The target was a bacterial HNH endonuclease: MSELSWAELVRRVHERANLLCEYCQTSQRITGQAMHVDHIDPDGDDSLDNLCLSCSNCNMSKARATSAVDPETGERVSLFNPRTQNWSEYFEWMPDGIVLRGLTPVGRATIQRLKINRDRMLGTRANWVFFGLHPPK

The starting nanobody, numbered sequentially along its chain, was: QVQLVESGGGLVQAGGSLRLSCAASGSISSNYIVGWYRQAPGKQRDFLAVITGSGFTEYADSVKGRFTISRDNAKNTAYLQMNSLKVEDTAVYYCAALDLSPTGEIYWGQGTQVTVSS

All structures and binding outcomes described here were predicted by computer, not measured.

The first mutant was G53->S + L98->P. In the starting binder, G53 in CDR2 had no steady contact with the target, while L98 in CDR3 rested against target N127 and F131. The mutant ranked better than the start and became the running best. P98 kept both partners, and S53 grazed target T31. Binder T52 and S54 gained hydrogen bonds to the backbone of target I30, although Y37 lost its hold on target F130 and T52 left target L133. Serine and proline both restrict the backbone more than the residues they replaced and may have steadied the loops, but neither was tested alone.

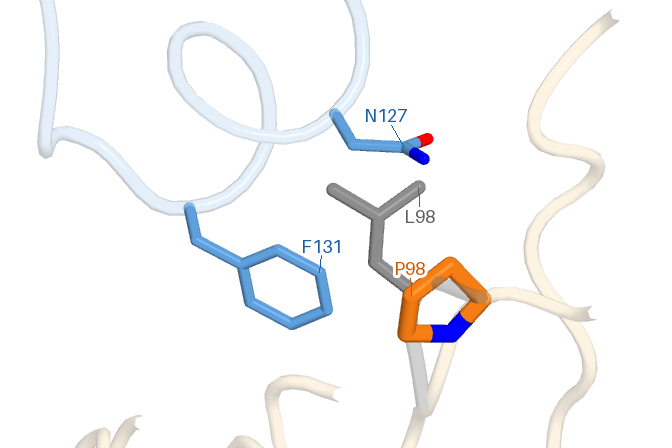
L98->P is shown beside target N127 and F131, with the old side chain gray, the new one orange and target residues blue. The close-ups each come from a single predicted structure, whose polar contacts are dashed; the text counts only contacts that most of the models share.

P98->A + I106->T changed the new proline, which lay against target N127 and F131, and a CDR3 isoleucine touching target F130 and F131. It scored far below the running best, and the binder could not be placed reliably. Alanine frees the backbone and threonine offers the phenylalanine rings less nonpolar surface, so either could have contributed.

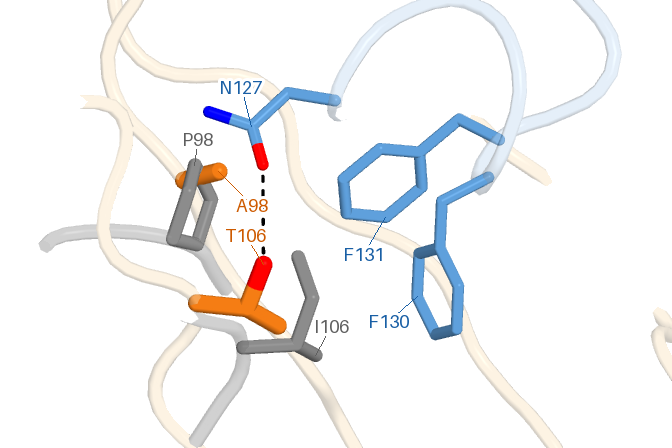
P98->A and I106->T appear with target N127, F130 and F131.

In I33->W + V50->W, tryptophans replaced a CDR1 and a CDR2 residue that both contacted target F131 and L133. The prediction put this mutant far behind the running best and gave no dependable arrangement of the complex. Two large rings may have overfilled a space suited to compact, branched side chains.

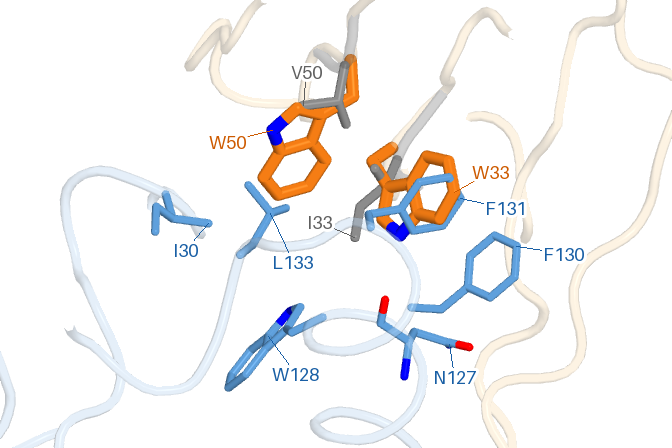
I33->W and V50->W are overlaid on the earlier pose near target W128, F131 and L133.

Next came I33->L + S53->N + P102->L. Binder I33 sat against target F131 and L133, while S53 and the CDR3 residue P102 only brushed target T31 and G123, respectively. The combination ranked worse than the running best. L33 and N53 kept the same partners, and L102 reached target R120, so the contacts did not explain the decline.

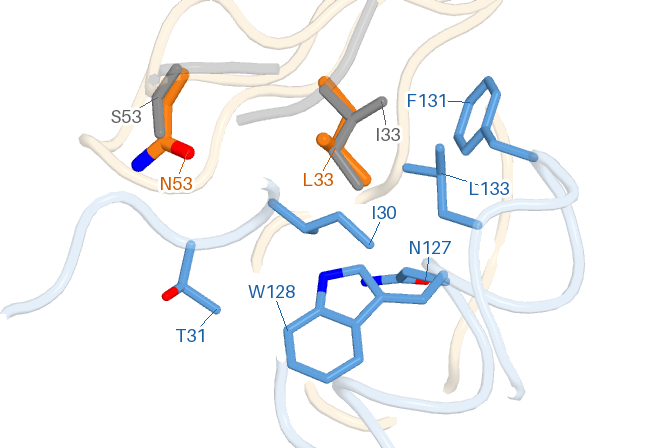
I33->L and S53->N are drawn with target T31, F131 and L133.

V50->M + G104->Y lengthened a side chain touching target F131 and L133 and put a ring on a CDR3 glycine that skimmed target N127. The pair came out far behind the running best, with no trustworthy pose. Methionine may have fitted the nonpolar patch less neatly than valine, or tyrosine may have crowded the helix bearing N127.

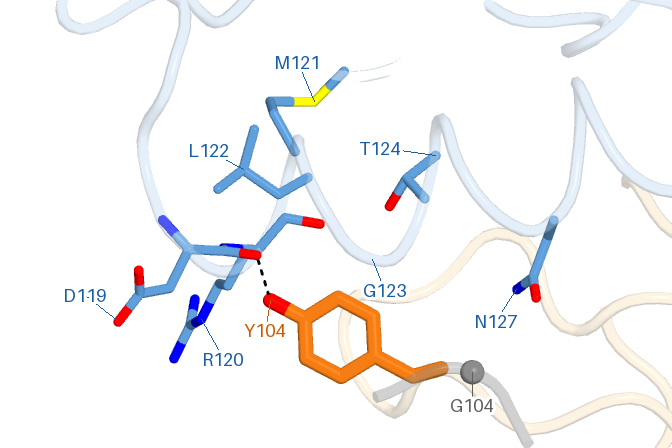
G104->Y is shown near target R120, G123, T124 and N127.

S54->R + F56->L + E58->G altered CDR2. Binder S54 had hydrogen-bonded to the backbone of target R29 and I30, F56 had leaned on both residues and on target L133, and E58 had lightly touched target G132 and L133. This mutant ranked far worse than the running best, and its placement was uncertain. Possible causes included losing the serine hydroxyl, losing the aromatic ring and bringing a positive charge near target R29.

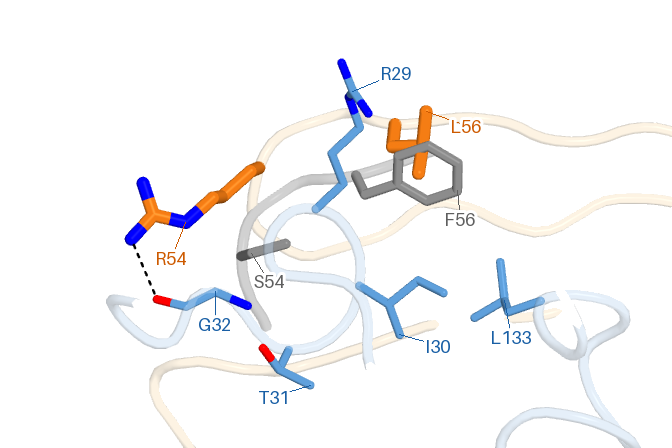
S54->R and F56->L appear beside target R29, I30 and L133.

S54->R + F56->D + E58->D replaced the same CDR2 residues, which together faced target R29, I30, G132 and L133. It scored far below the running best and yielded no reliable contacts. Although aspartate can pair with arginine, at position 56 it would probably cover target I30 and L133 poorly. Both CDR2 triples contained R54, which could also have accounted for their results.

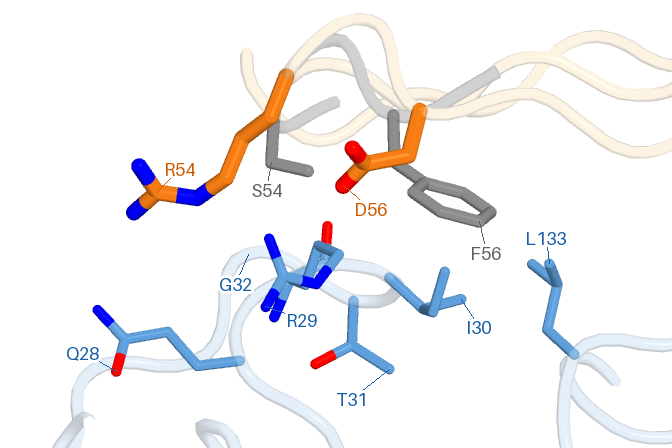
S54->R and F56->D are pictured with target R29, I30 and L133.

With I33->W + F56->W, the binder grew at two nonpolar sites, the first against target F131 and L133 and the second against target R29, I30 and L133. The mutant fell far behind the running best in the prediction. No clear pose emerged, suggesting that nonpolar character was not enough without a matching size.

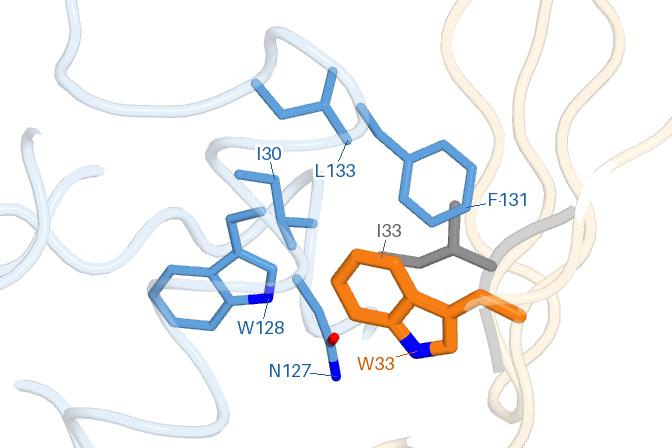
I33->W is drawn among target I30, N127, W128, F131 and L133.

A97->L + I106->L put leucines into CDR3, where A97 had grazed target F131 and I106 had lain against target F130 and F131. It ranked far worse than the running best, leaving the binder's position unresolved. Extra bulk at 97 may have disturbed the base of the loop, or the altered branching at 106 may have spoiled the fit against the rings.

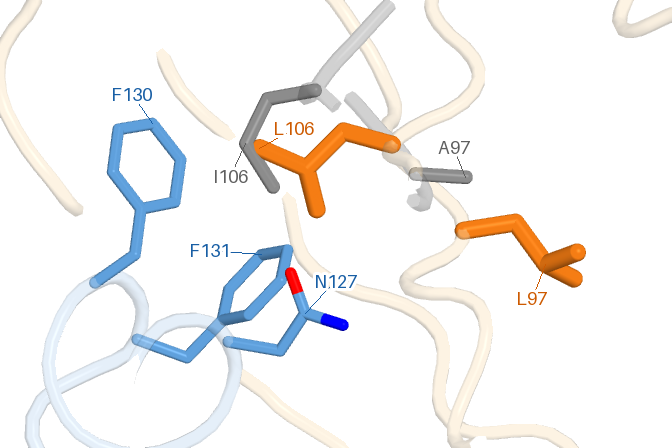
A97->L and I106->L are shown with target N127, F130 and F131.

G35->L + T52->Y + G104->H spanned all three CDRs. Binder G35 and G104 had made glancing contact with target F131 and N127, respectively, while T52 had touched target I30 and hydrogen-bonded to its backbone. The mutant scored below the running best, and the binder shifted. L35 met target F131 and L133, Y52 lay on target R29 and I30 without the hydrogen bond, and H104 had no steady partner. Binder Y37 and L100 picked up target F131 and I30, respectively, but I33 lost target F131 and L133, and V50 lost F131. The new leucine seemed to have displaced existing packing instead of adding to it.

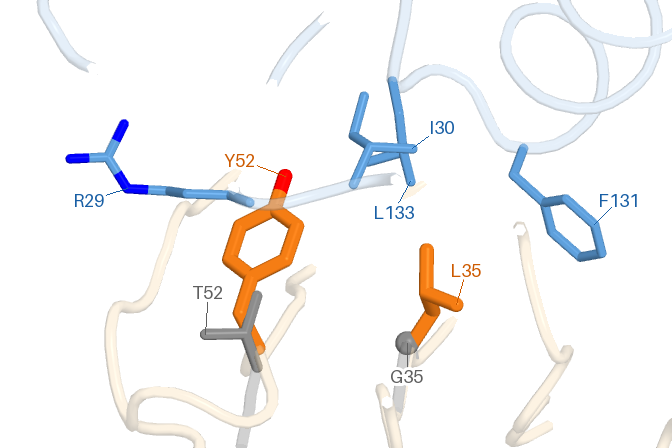
G35->L and T52->Y appear with target R29, I30, F131 and L133, the old binder overlaid on the new pose.

I33->F + T52->W introduced aromatic rings where binder I33 met target F131 and L133 and where T52 bonded to the backbone of target I30. It came out far behind the running best, without a credible pose. Crowding was a plausible cause, and tryptophan was unlikely to reproduce threonine's short-reach hydrogen bond.

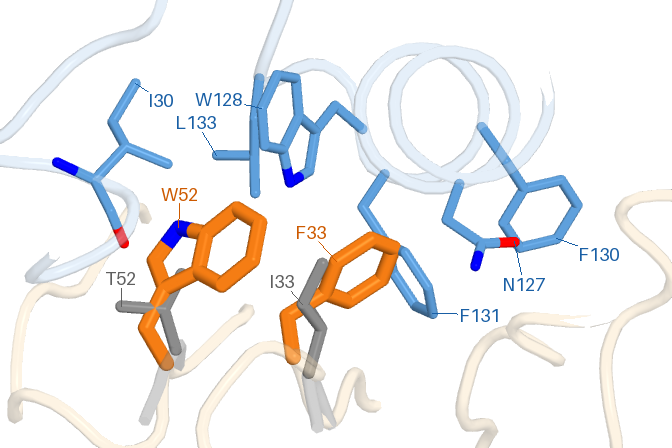
I33->F and T52->W are laid onto the earlier pose beside target I30, F131 and L133.

G35->T + S53->F enlarged two small residues that just reached target F131 and T31, respectively. Against the running best it ranked far worse, and no contacts could be assigned with confidence. Either site may have lacked room, although a mutant with the larger leucine at 35 had kept a pose, so size at that position was not a full explanation.

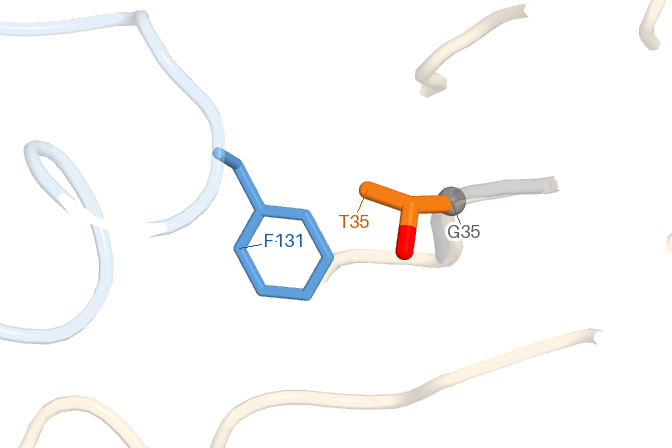
G35->T is overlaid on the earlier pose next to target F131.

In S30->I + G104->N + E105->Q, only binder G104 had touched the target, lightly at N127; S30 in CDR1 and E105 in CDR3 had no steady partners. This mutant scored above the running best and replaced it. N104 settled against target G123 and used its own backbone to hydrogen-bond to target N127, while binder I30 and Q105 still made no steady contact. Binder Y32 gained a hydrogen bond to target W128, and Y37 regained target F130. The T52 hydrogen bond moved from the backbone of target I30 to that of R29, and binder S54 and F56 lost their bond and packing, respectively, with target I30. Asparagine may have suited the space left by the target's helical glycine, though the other substitutions, including the removal of a negative charge, could have shared the credit.

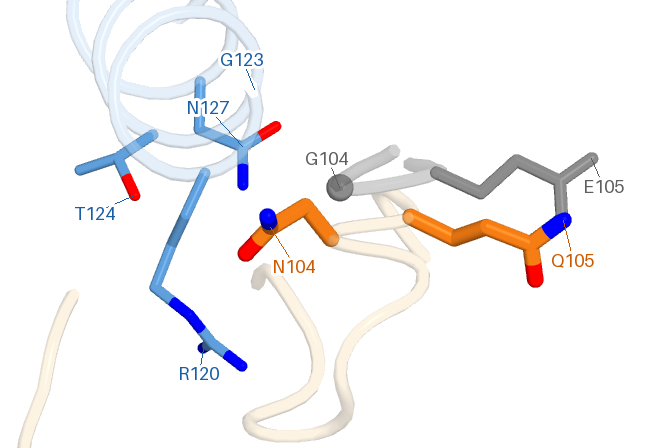
G104->N and E105->Q are shown with target R120, G123, T124 and N127.

V50->G + I106->T was built on this new running best, where V50 contacted target F131 and L133, and I106 contacted target N127, F130 and F131. The mutant ranked far worse and could not be positioned reliably. Both substitutions removed nonpolar surface, probably leaving target F131 poorly enclosed.

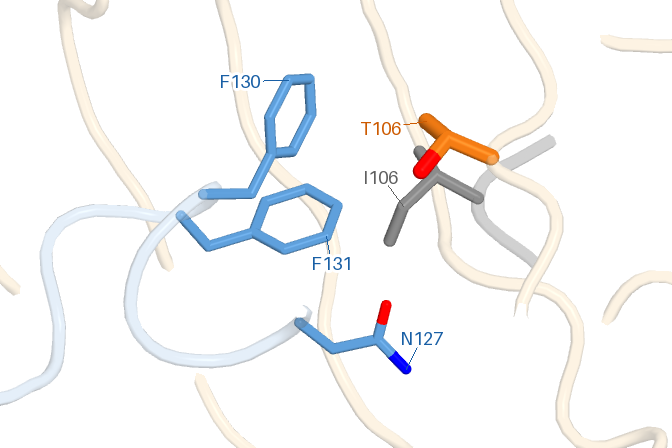
I106->T is pictured beside target N127, F130 and F131.

S54->Y + I106->D replaced a serine that touched target R29 and bonded to its backbone, along with the isoleucine on target N127, F130 and F131. It scored far below the running best, with no convincing pose. Burying a charge against phenylalanines would be costly, and tyrosine probably held its hydroxyl too far out to stand in for serine.

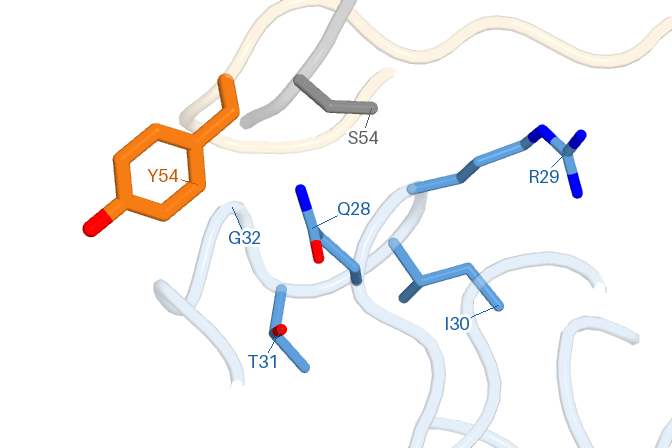
S54->Y is drawn along target Q28, R29, I30, T31 and G32.

The best design overall carried S30->I + G53->S + L98->P + G104->N + E105->Q and ranked far better than the start, with a confidently predicted interface. Its sequence was: QVQLVESGGGLVQAGGSLRLSCAASGSISINYIVGWYRQAPGKQRDFLAVITSSGFTEYADSVKGRFTISRDNAKNTAYLQMNSLKVEDTAVYYCAAPDLSPTNQIYWGQGTQVTVSS

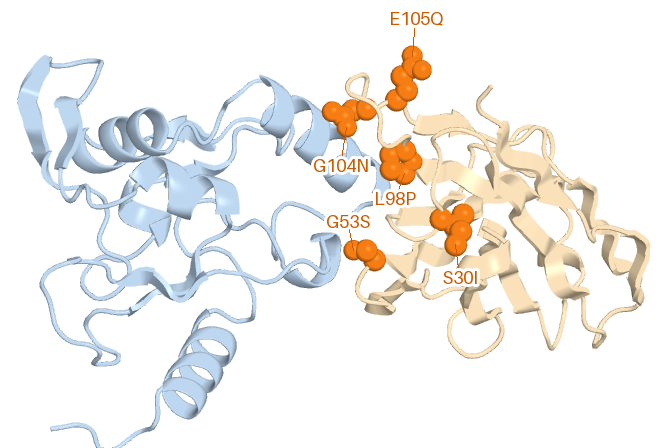
The whole final complex is shown with the target pale blue, the binder pale orange and the substituted side chains as orange spheres.

For this target, the predictions favored a closely fitted nonpolar surface around F130, F131 and L133. Binder I33 and V50 supplied compact, branched side chains against F131 and L133, with A96, P98 and I106 also surrounding F131. I106 and the framework aromatics Y37 and W108 covered target F130, while the ring of F56 lay across target R29 and L133.

Around that core, the predictions favored polar residues: the small hydroxyl-bearing T52, S53 and S54 for hydrogen bonds to the target backbone from R29 to G32, Y32 for target W128, and N104 beside target G123 and N127. They disfavored mutants with aromatic bulk at binder positions 33, 50, 52 to 54 or 104, a side chain at 35, or a replacement for V50, F56 or I106. Because every mutant combined substitutions, these preferences remained inferences about the individual positions.